Minibinder variants against a Bacteroidales DNA polymerase subunit beta

The binder covers a hydrophobic helix face, an adjacent strand and a histidine-bearing loop on DNA polymerase subunit beta from Bacteroidales. All structures and binding outcomes here are predicted, not measured.

Target: MKTREEYIALITSHAEELQNTFGITSLRLFGSVARNQHHEGSDVDIYVEMPPKFFLVVRLKVYLEALLGCPVDIIRKHQHLNPFLLKEIEKDGIEVIANRNER

Starting binder: SKELKIAWIKQFIKIVEEYDVPESNPDYVRAMRALYKLLELPESGKIKRAVREDLEPYFAAVTAFFKKFAPEYDVEEIAEALELIGSN

The two are predicted to dock like this:
């Protein structure tokens, strides 16, 4: 089982490919990994800003599962996200790839 | 590849949950049936040529679901991906 910090390091070390290949402009960890309450078999919950291309999201899921060595759940930001889910992401989310200096 | 097809199904289920679509919805049922059918397809190039026209109703069921419930998604990207699913 990887620690939260090990997951952050893996994602950070591949941030350029994530941005260039998948069009990711921001990425947050959330859920049990972000709360440091995960156990063996826990999936990694990822909240991203990226283009609305479903197959691209599927390819991202496969990429991150290979990188992190565990199941990955991806939520792409959109206007109609469940308010309770969004509240949890805002509360517990850890920003790993920041959308900085783009304005 | 089989891993990619499985990831497709899992991510589609995630979309259904995100958009709060009931499991009994006929468009959901048709799209899921179509995706499971696509999982059964062999990865051989020979079969792709013979089967492509027979797959059109399955592609249509999946793209129709997105048009109705998650219309911000690029349906041309989805259609192109579905056409390539048997080439990997």
């Amino acid at each position: 089982m990887k620690t939260r910090e090990e997951y952050i390091a893996l994602i950070t070390s591949h941030a350029e490919e994530l941005q260039n290949t998948f069009g990711i402009t921001s990425l947050r960890l959330f859920g049990s990994v972000a709360r440091n309450q995960h156990h063996e078999g826990s999936d990694v919950d990822i909240y991203v800003e990226m283009p609305p291309k479903f197959f691209l999201v599927v390819r991202l899921k496969v990429y991150l599962e290979a990188l992190l060595g565990c199941p990955v759940d991806i939520i792409r930001k959109h206007q109609h996200l469940n308010p309770f889910l969004l509240k949890e992401i805002e509360k517990d989310g850890i920003e790993v790839i920041a959308n900085r200096n783009e304005r | 590849s089989k891993e990619l097809k499985i990831a497709w199904i899992k991510q589609f289920i995630k979309i259904v949950e995100e958009y709060d679509v009931p499991e009994s919805n006929p468009d959901y049922v048709r799209a899921m049936r179509a995706l499971y059918k696509l999982l059964e397809l062999p990865e051989s190039g020979k079969i792709k040529r013979a089967v492509r026209e027979d797959l059109e109703p399955y592609f249509a069921a999946v793209t129709a679901f997105f048009k109705k419930f998650a219309p911000e998604y690029d349906v041309e990207e989805i259609a192109e991906a579905l056409e390539l699913i048997g080439s990997n």

Binder helices 1 and 4 close around the target's F54 and F55. Helix 1 also follows the target strand at D73 to I75, while the loop before helix 4 meets target R76. Each trial mutates the incumbent, the best binder so far, and mutations carry forward only when the variant replaces it.

Trial 1 is K14->Y in helix 1, where the lysine touches target I75 and forms a salt bridge with D73. It comes out far ahead in the prediction and becomes the incumbent. The tyrosine packs against and hydrogen-bonds to D73, and binder F12 now reaches target F54, so the gain may reflect how the whole helix settles.

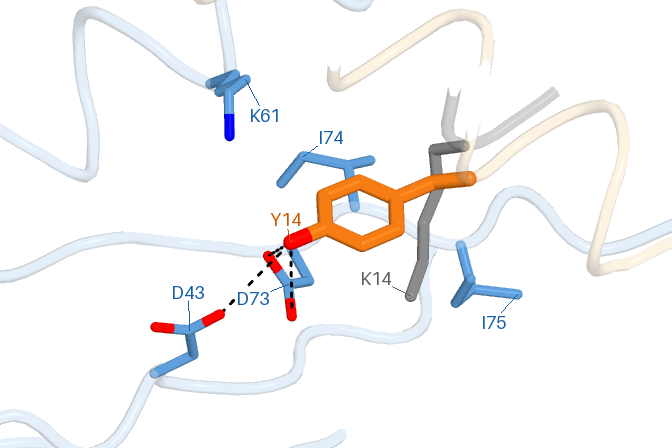
K14->Y near target D73 and I75, with the old side chain gray, the new one orange and target residues blue. The close-ups each come from a single predicted structure, whose polar contacts are dashed; a bond that most other predictions lack is treated as absent in the text.

Trial 2 combines E18->V/D20->L. E18, at the end of helix 1, touches target I75 and L81 and hydrogen-bonds to H78; D20, in the following loop, rests on target P83. The predicted effect is strongly negative. Their backbone hydrogen bonds to target N82 and H80 survive, but valine trades I75 and H78 for L85. Either hydrophobic replacement could suit this partly polar edge poorly.

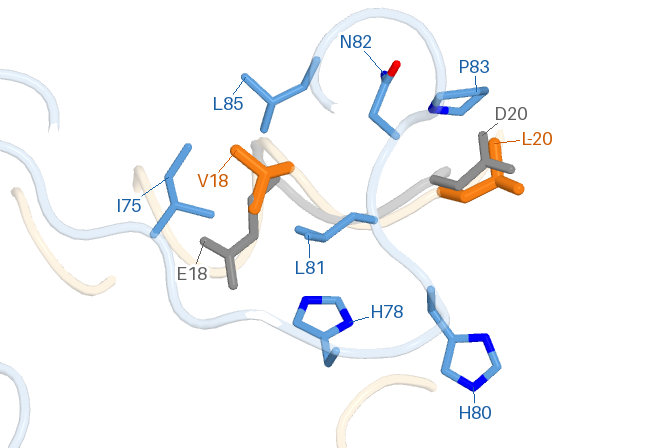
E18->V/D20->L beside target I75, H78, L81, P83 and L85.

Trial 3, D20->I/Y73->H, changes the same aspartate and a loop tyrosine that lies across target P52, K53 and F54 and hydrogen-bonds to R76. The pair is predicted to impair binding severely. Isoleucine keeps the aspartate's contacts, whereas histidine retains only P52. That lost coverage is a plausible cause, although a branched hydrophobe at position 20 is again a suspect.

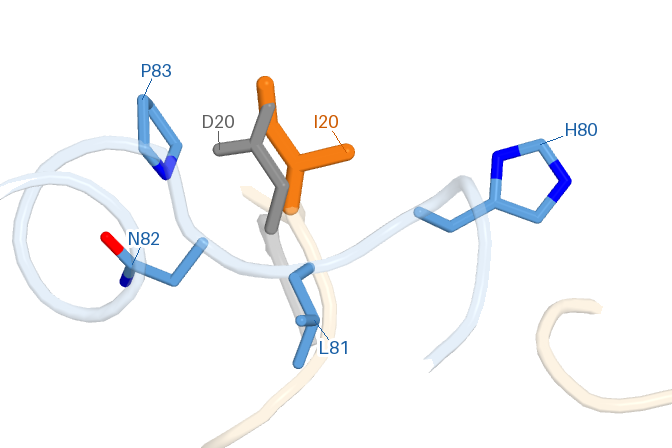
D20->I next to target H80 and P83.

Trial 4 makes F12->M/E17->S in helix 1, where F12 touches target F54 and E17 grazes target N82. The prediction is essentially unchanged. Methionine still reaches F54, apparently standing in for the ring, and serine has no lasting partner.

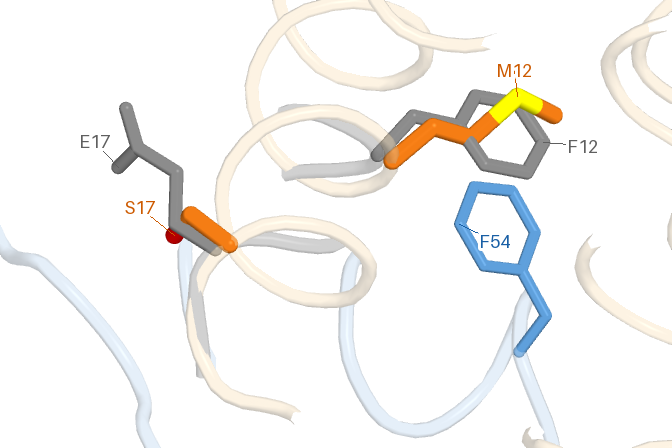
F12->M/E17->S with target F54.

Trial 5, E18->P, removes the side chain that hydrogen-bonds to target H78. It is predicted to be tolerated, without gain. Proline keeps the contact with target L81 and the backbone bond to N82, suggesting that the glutamate's own hydrogen bond is dispensable.

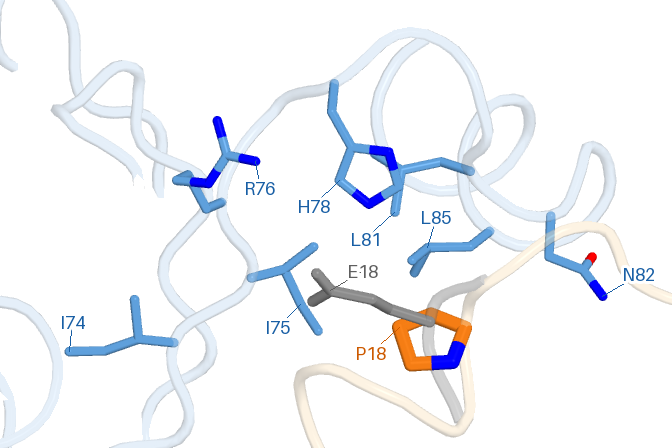
E18->P among target H78, L81 and N82.

Trial 6 is L4->F/E77->M. L4, early in helix 1, only brushes target V62, while E77 in helix 4 hydrogen-bonds to the backbone of target F54 and F55. The variant falls far behind in the prediction. It has no reliable docked position, so its contacts cannot be read. Methionine cannot cap the start of a helix as a carboxylate can, which may matter, but the bulkier F4 could also contribute.

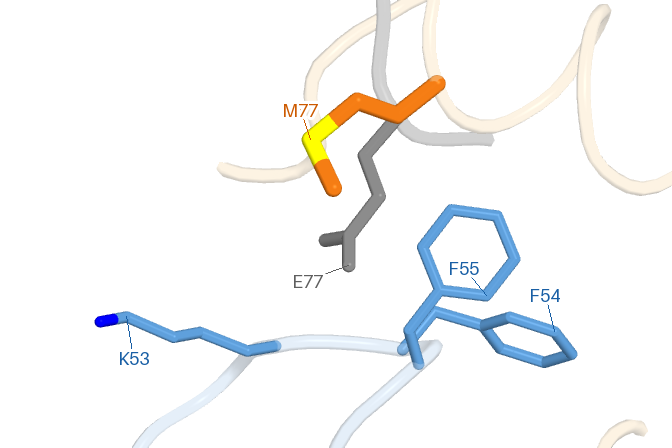
E77->M by target K53, F54 and F55, with the variant laid onto the incumbent's pose.

Trial 7, E18->N, shortens the side chain lying against target I75, H78 and L81. It comes out level in the prediction. Asparagine preserves the bonds to target H78 and N82, so neither length nor negative charge seems necessary here.

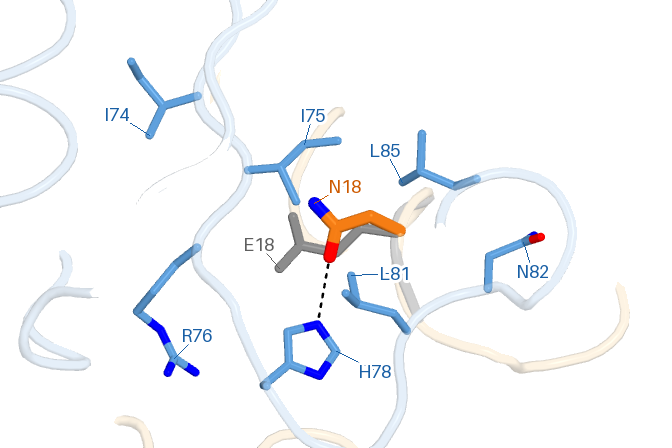
E18->N near target I75, H78, L81 and N82.

Trial 8 makes I15->W, at a helix 1 residue seated on target F54. This is predicted to be highly damaging. Tryptophan adds contact with target V57 and a hydrogen bond to the I74 backbone, but binder Q11 loses target F54 and V57, and binder W8 loses target F55. The indole probably crowds its neighbours out of place.

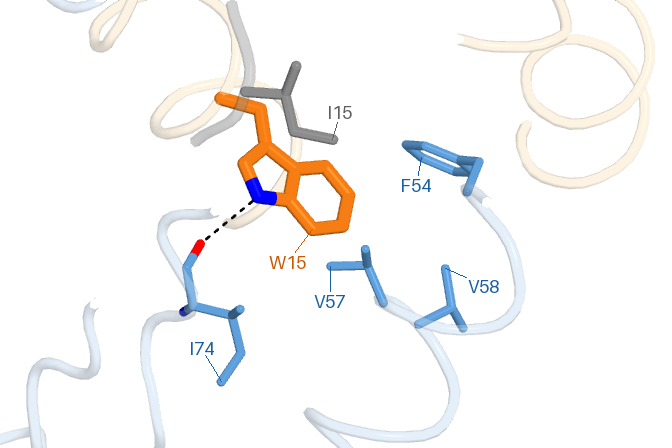
I15->W beside target F54, V57, V58 and I74.

Trial 9, L84->F, replaces a helix 4 leucine touching target F55. The predicted effect is neutral. Phenylalanine finds no stable contact, which suggests that the leucine's contribution is peripheral.

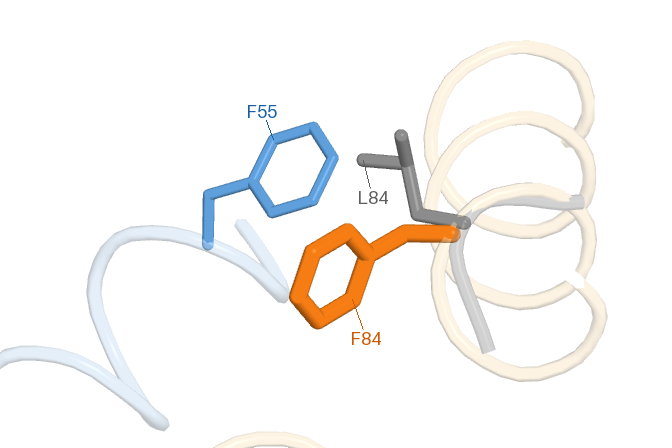
L84->F with target F55.

Trial 10 pairs W8->M/E18->S. In helix 1, W8 covers target F54, F55 and V58, while E18 meets target I75, H78 and L81. The pair is predicted to improve binding and becomes the incumbent. Methionine keeps F54 and V58; serine keeps I75 and the bonds to H78 and N82. Smaller side chains may seat the helix more easily, but neither mutation can be credited separately.

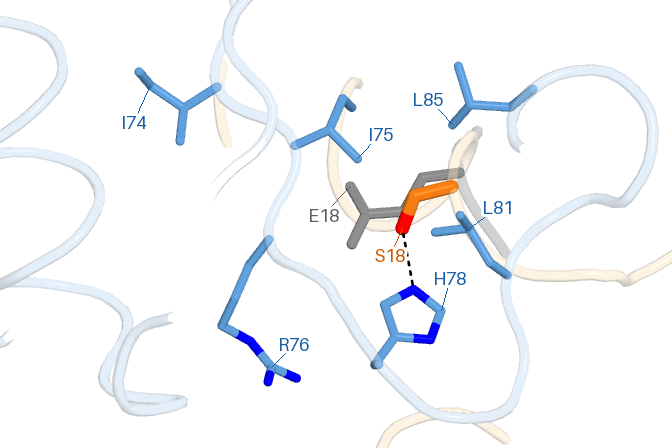
E18->S among target I75, H78 and L81.

Trial 11, F12->M/Y73->M, replaces two rings touching target F54, with Y73 also bonded to target R76. Predicted binding holds steady. Both methionines reach F54, and M73 keeps target P52 while losing R76. Set beside the histidine variant, this suggests that hydrophobic coverage matters more at position 73 than the hydrogen bond.

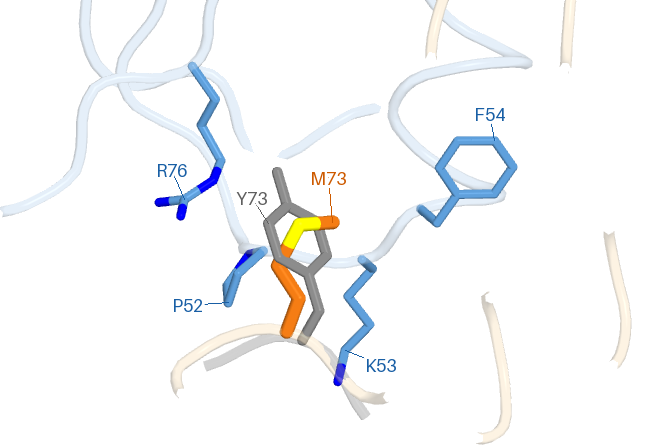
Y73->M near target P52, F54 and R76.

Trial 12 is E72->F/E80->M. Loop residue E72 touches target P52 and forms a salt bridge with R76, and E80 in helix 4 leans on target F55. The predicted effect is negative. Methionine retains F55, while phenylalanine shifts to target H78 and Q79. The lost salt bridge is the likelier cause, though it is not tested alone.

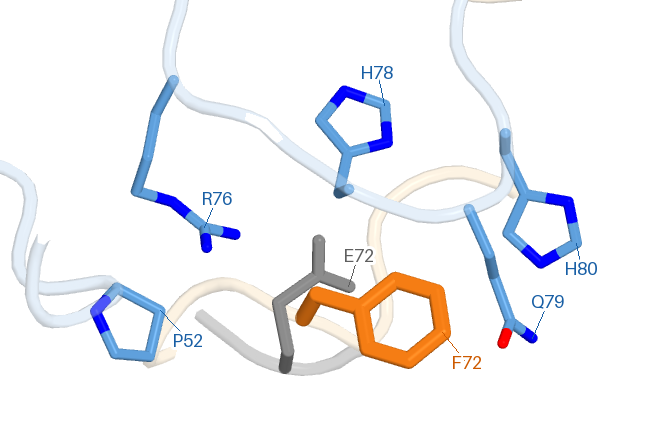
E72->F with target P52, R76, H78 and Q79.

Trial 13, Y14->K/R49->G, changes the tyrosine bonded to target D73 and a loop arginine with no steady target partner. The variant comes out about even in the prediction. Lysine restores the D73 salt bridge, and glycine stays off the interface. Given trial 1, tyrosine's advantage may depend on the surrounding sequence, or the glycine may offset its loss.

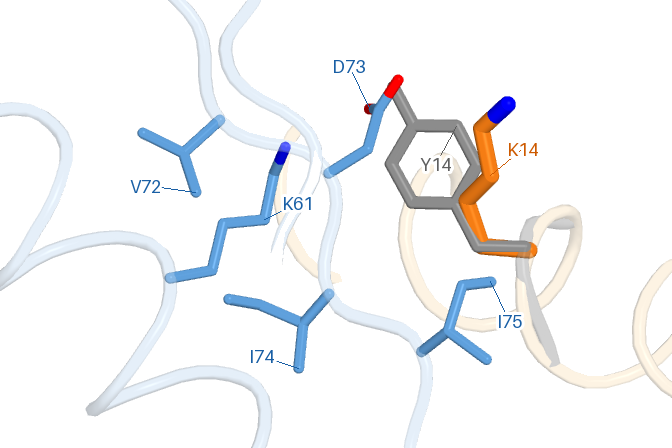
Y14->K beside target D73 and I75.

Trial 14 makes E17->R/E77->D, at the glutamate skimming target N82 and the one capping the backbone of target F54 and F55. The pair is predicted to be tolerated, with no advantage. Arginine remains marginal, and aspartate touches F55 without the backbone bonds. Those bonds thus appear dispensable here, although keeping an acid near the helix start may help.

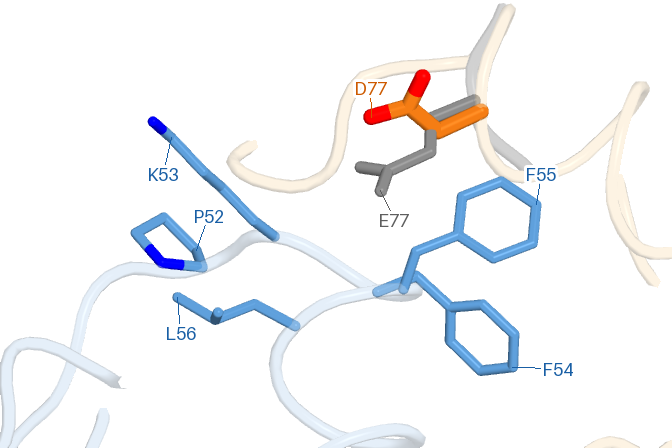
E77->D by target K53, F54 and F55.

Trial 15, Y14->K/D20->N, alters the residues facing target D73 and P83. The prediction barely moves. Lysine again pairs with D73, and asparagine keeps P83 and the backbone bond to target H80. Lysine and tyrosine seem to serve about equally in this background.

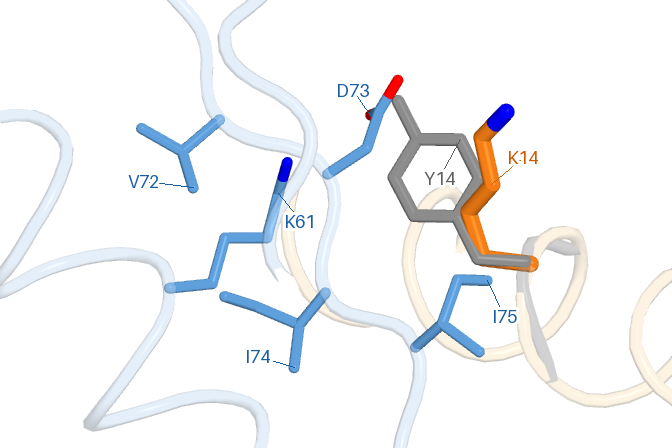
Y14->K against target D73, I74 and I75.

Trial 16 is Y14->K/P42->V, changing the tyrosine on target D73 and a helix 2 proline outside the interface. It comes out ahead in the prediction and takes over as incumbent. The salt bridge returns and binder M8 gains target F55, but both also happen in trial 13 without benefit. Valine makes no steady target contact, so the contacts do not explain the result. Removing the proline might steady helix 2, though that mutation is never tried alone.

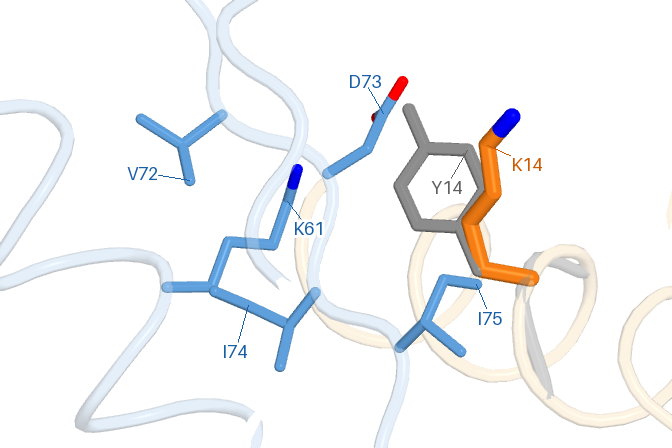
Y14->K near target K61, D73 and I75.

Trial 17 tests D20->N by itself, where the aspartate touches target P83 and shares a backbone bond with H80. The predicted effect is neutral. Both contacts persist, so the charge appears unnecessary.

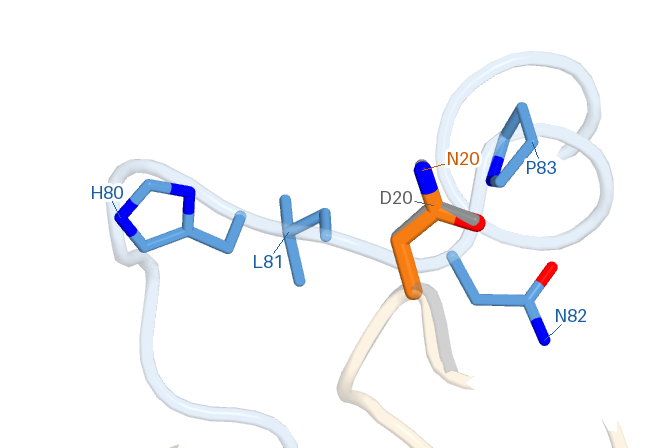
D20->N next to target H80 and P83.

The best design is that of trial 16, which comes out far ahead of the start in the prediction and has a confidently modelled interface. It carries W8->M/E18->S/P42->V, with position 14 back to lysine.

Final binder: SKELKIAMIKQFIKIVESYDVPESNPDYVRAMRALYKLLELVESGKIKRAVREDLEPYFAAVTAFFKKFAPEYDVEEIAEALELIGSN

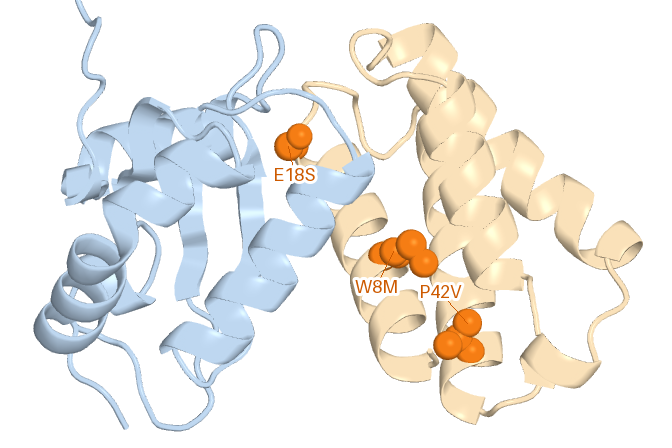
The final complex, with the target pale blue, the binder pale orange and side chains that differ from the start as orange spheres.

The predictions favor a snug hydrophobic collar around target F54, F55 and V58, supplied by binder positions 8, 12, 15, 73, 78 and 81. Methionine can serve at 8, 12 and 73, while 15 prefers isoleucine to the bulk of tryptophan. Binder Q11 also sits in this core and bonds to the target I74 backbone, but like 78 and 81 it is never varied.

Around that core, the favored binders have lysine or tyrosine at 14 for target D73, glutamate at 72 for target R76, and an acid at 77 near the start of the target helix. Binder positions 18 and 20 hold the target loop through backbone bonds, with serine, asparagine, glutamate or proline accepted at 18 and aspartate or asparagine at 20. Away from the interface, the best design has valine at 42. The clearest thing to avoid is crowding at 15. On the weaker evidence of paired mutations, the predictions also disfavor branched hydrophobes at 18 and 20, histidine at 73, and hydrophobic replacements for the acids at 72 and 77.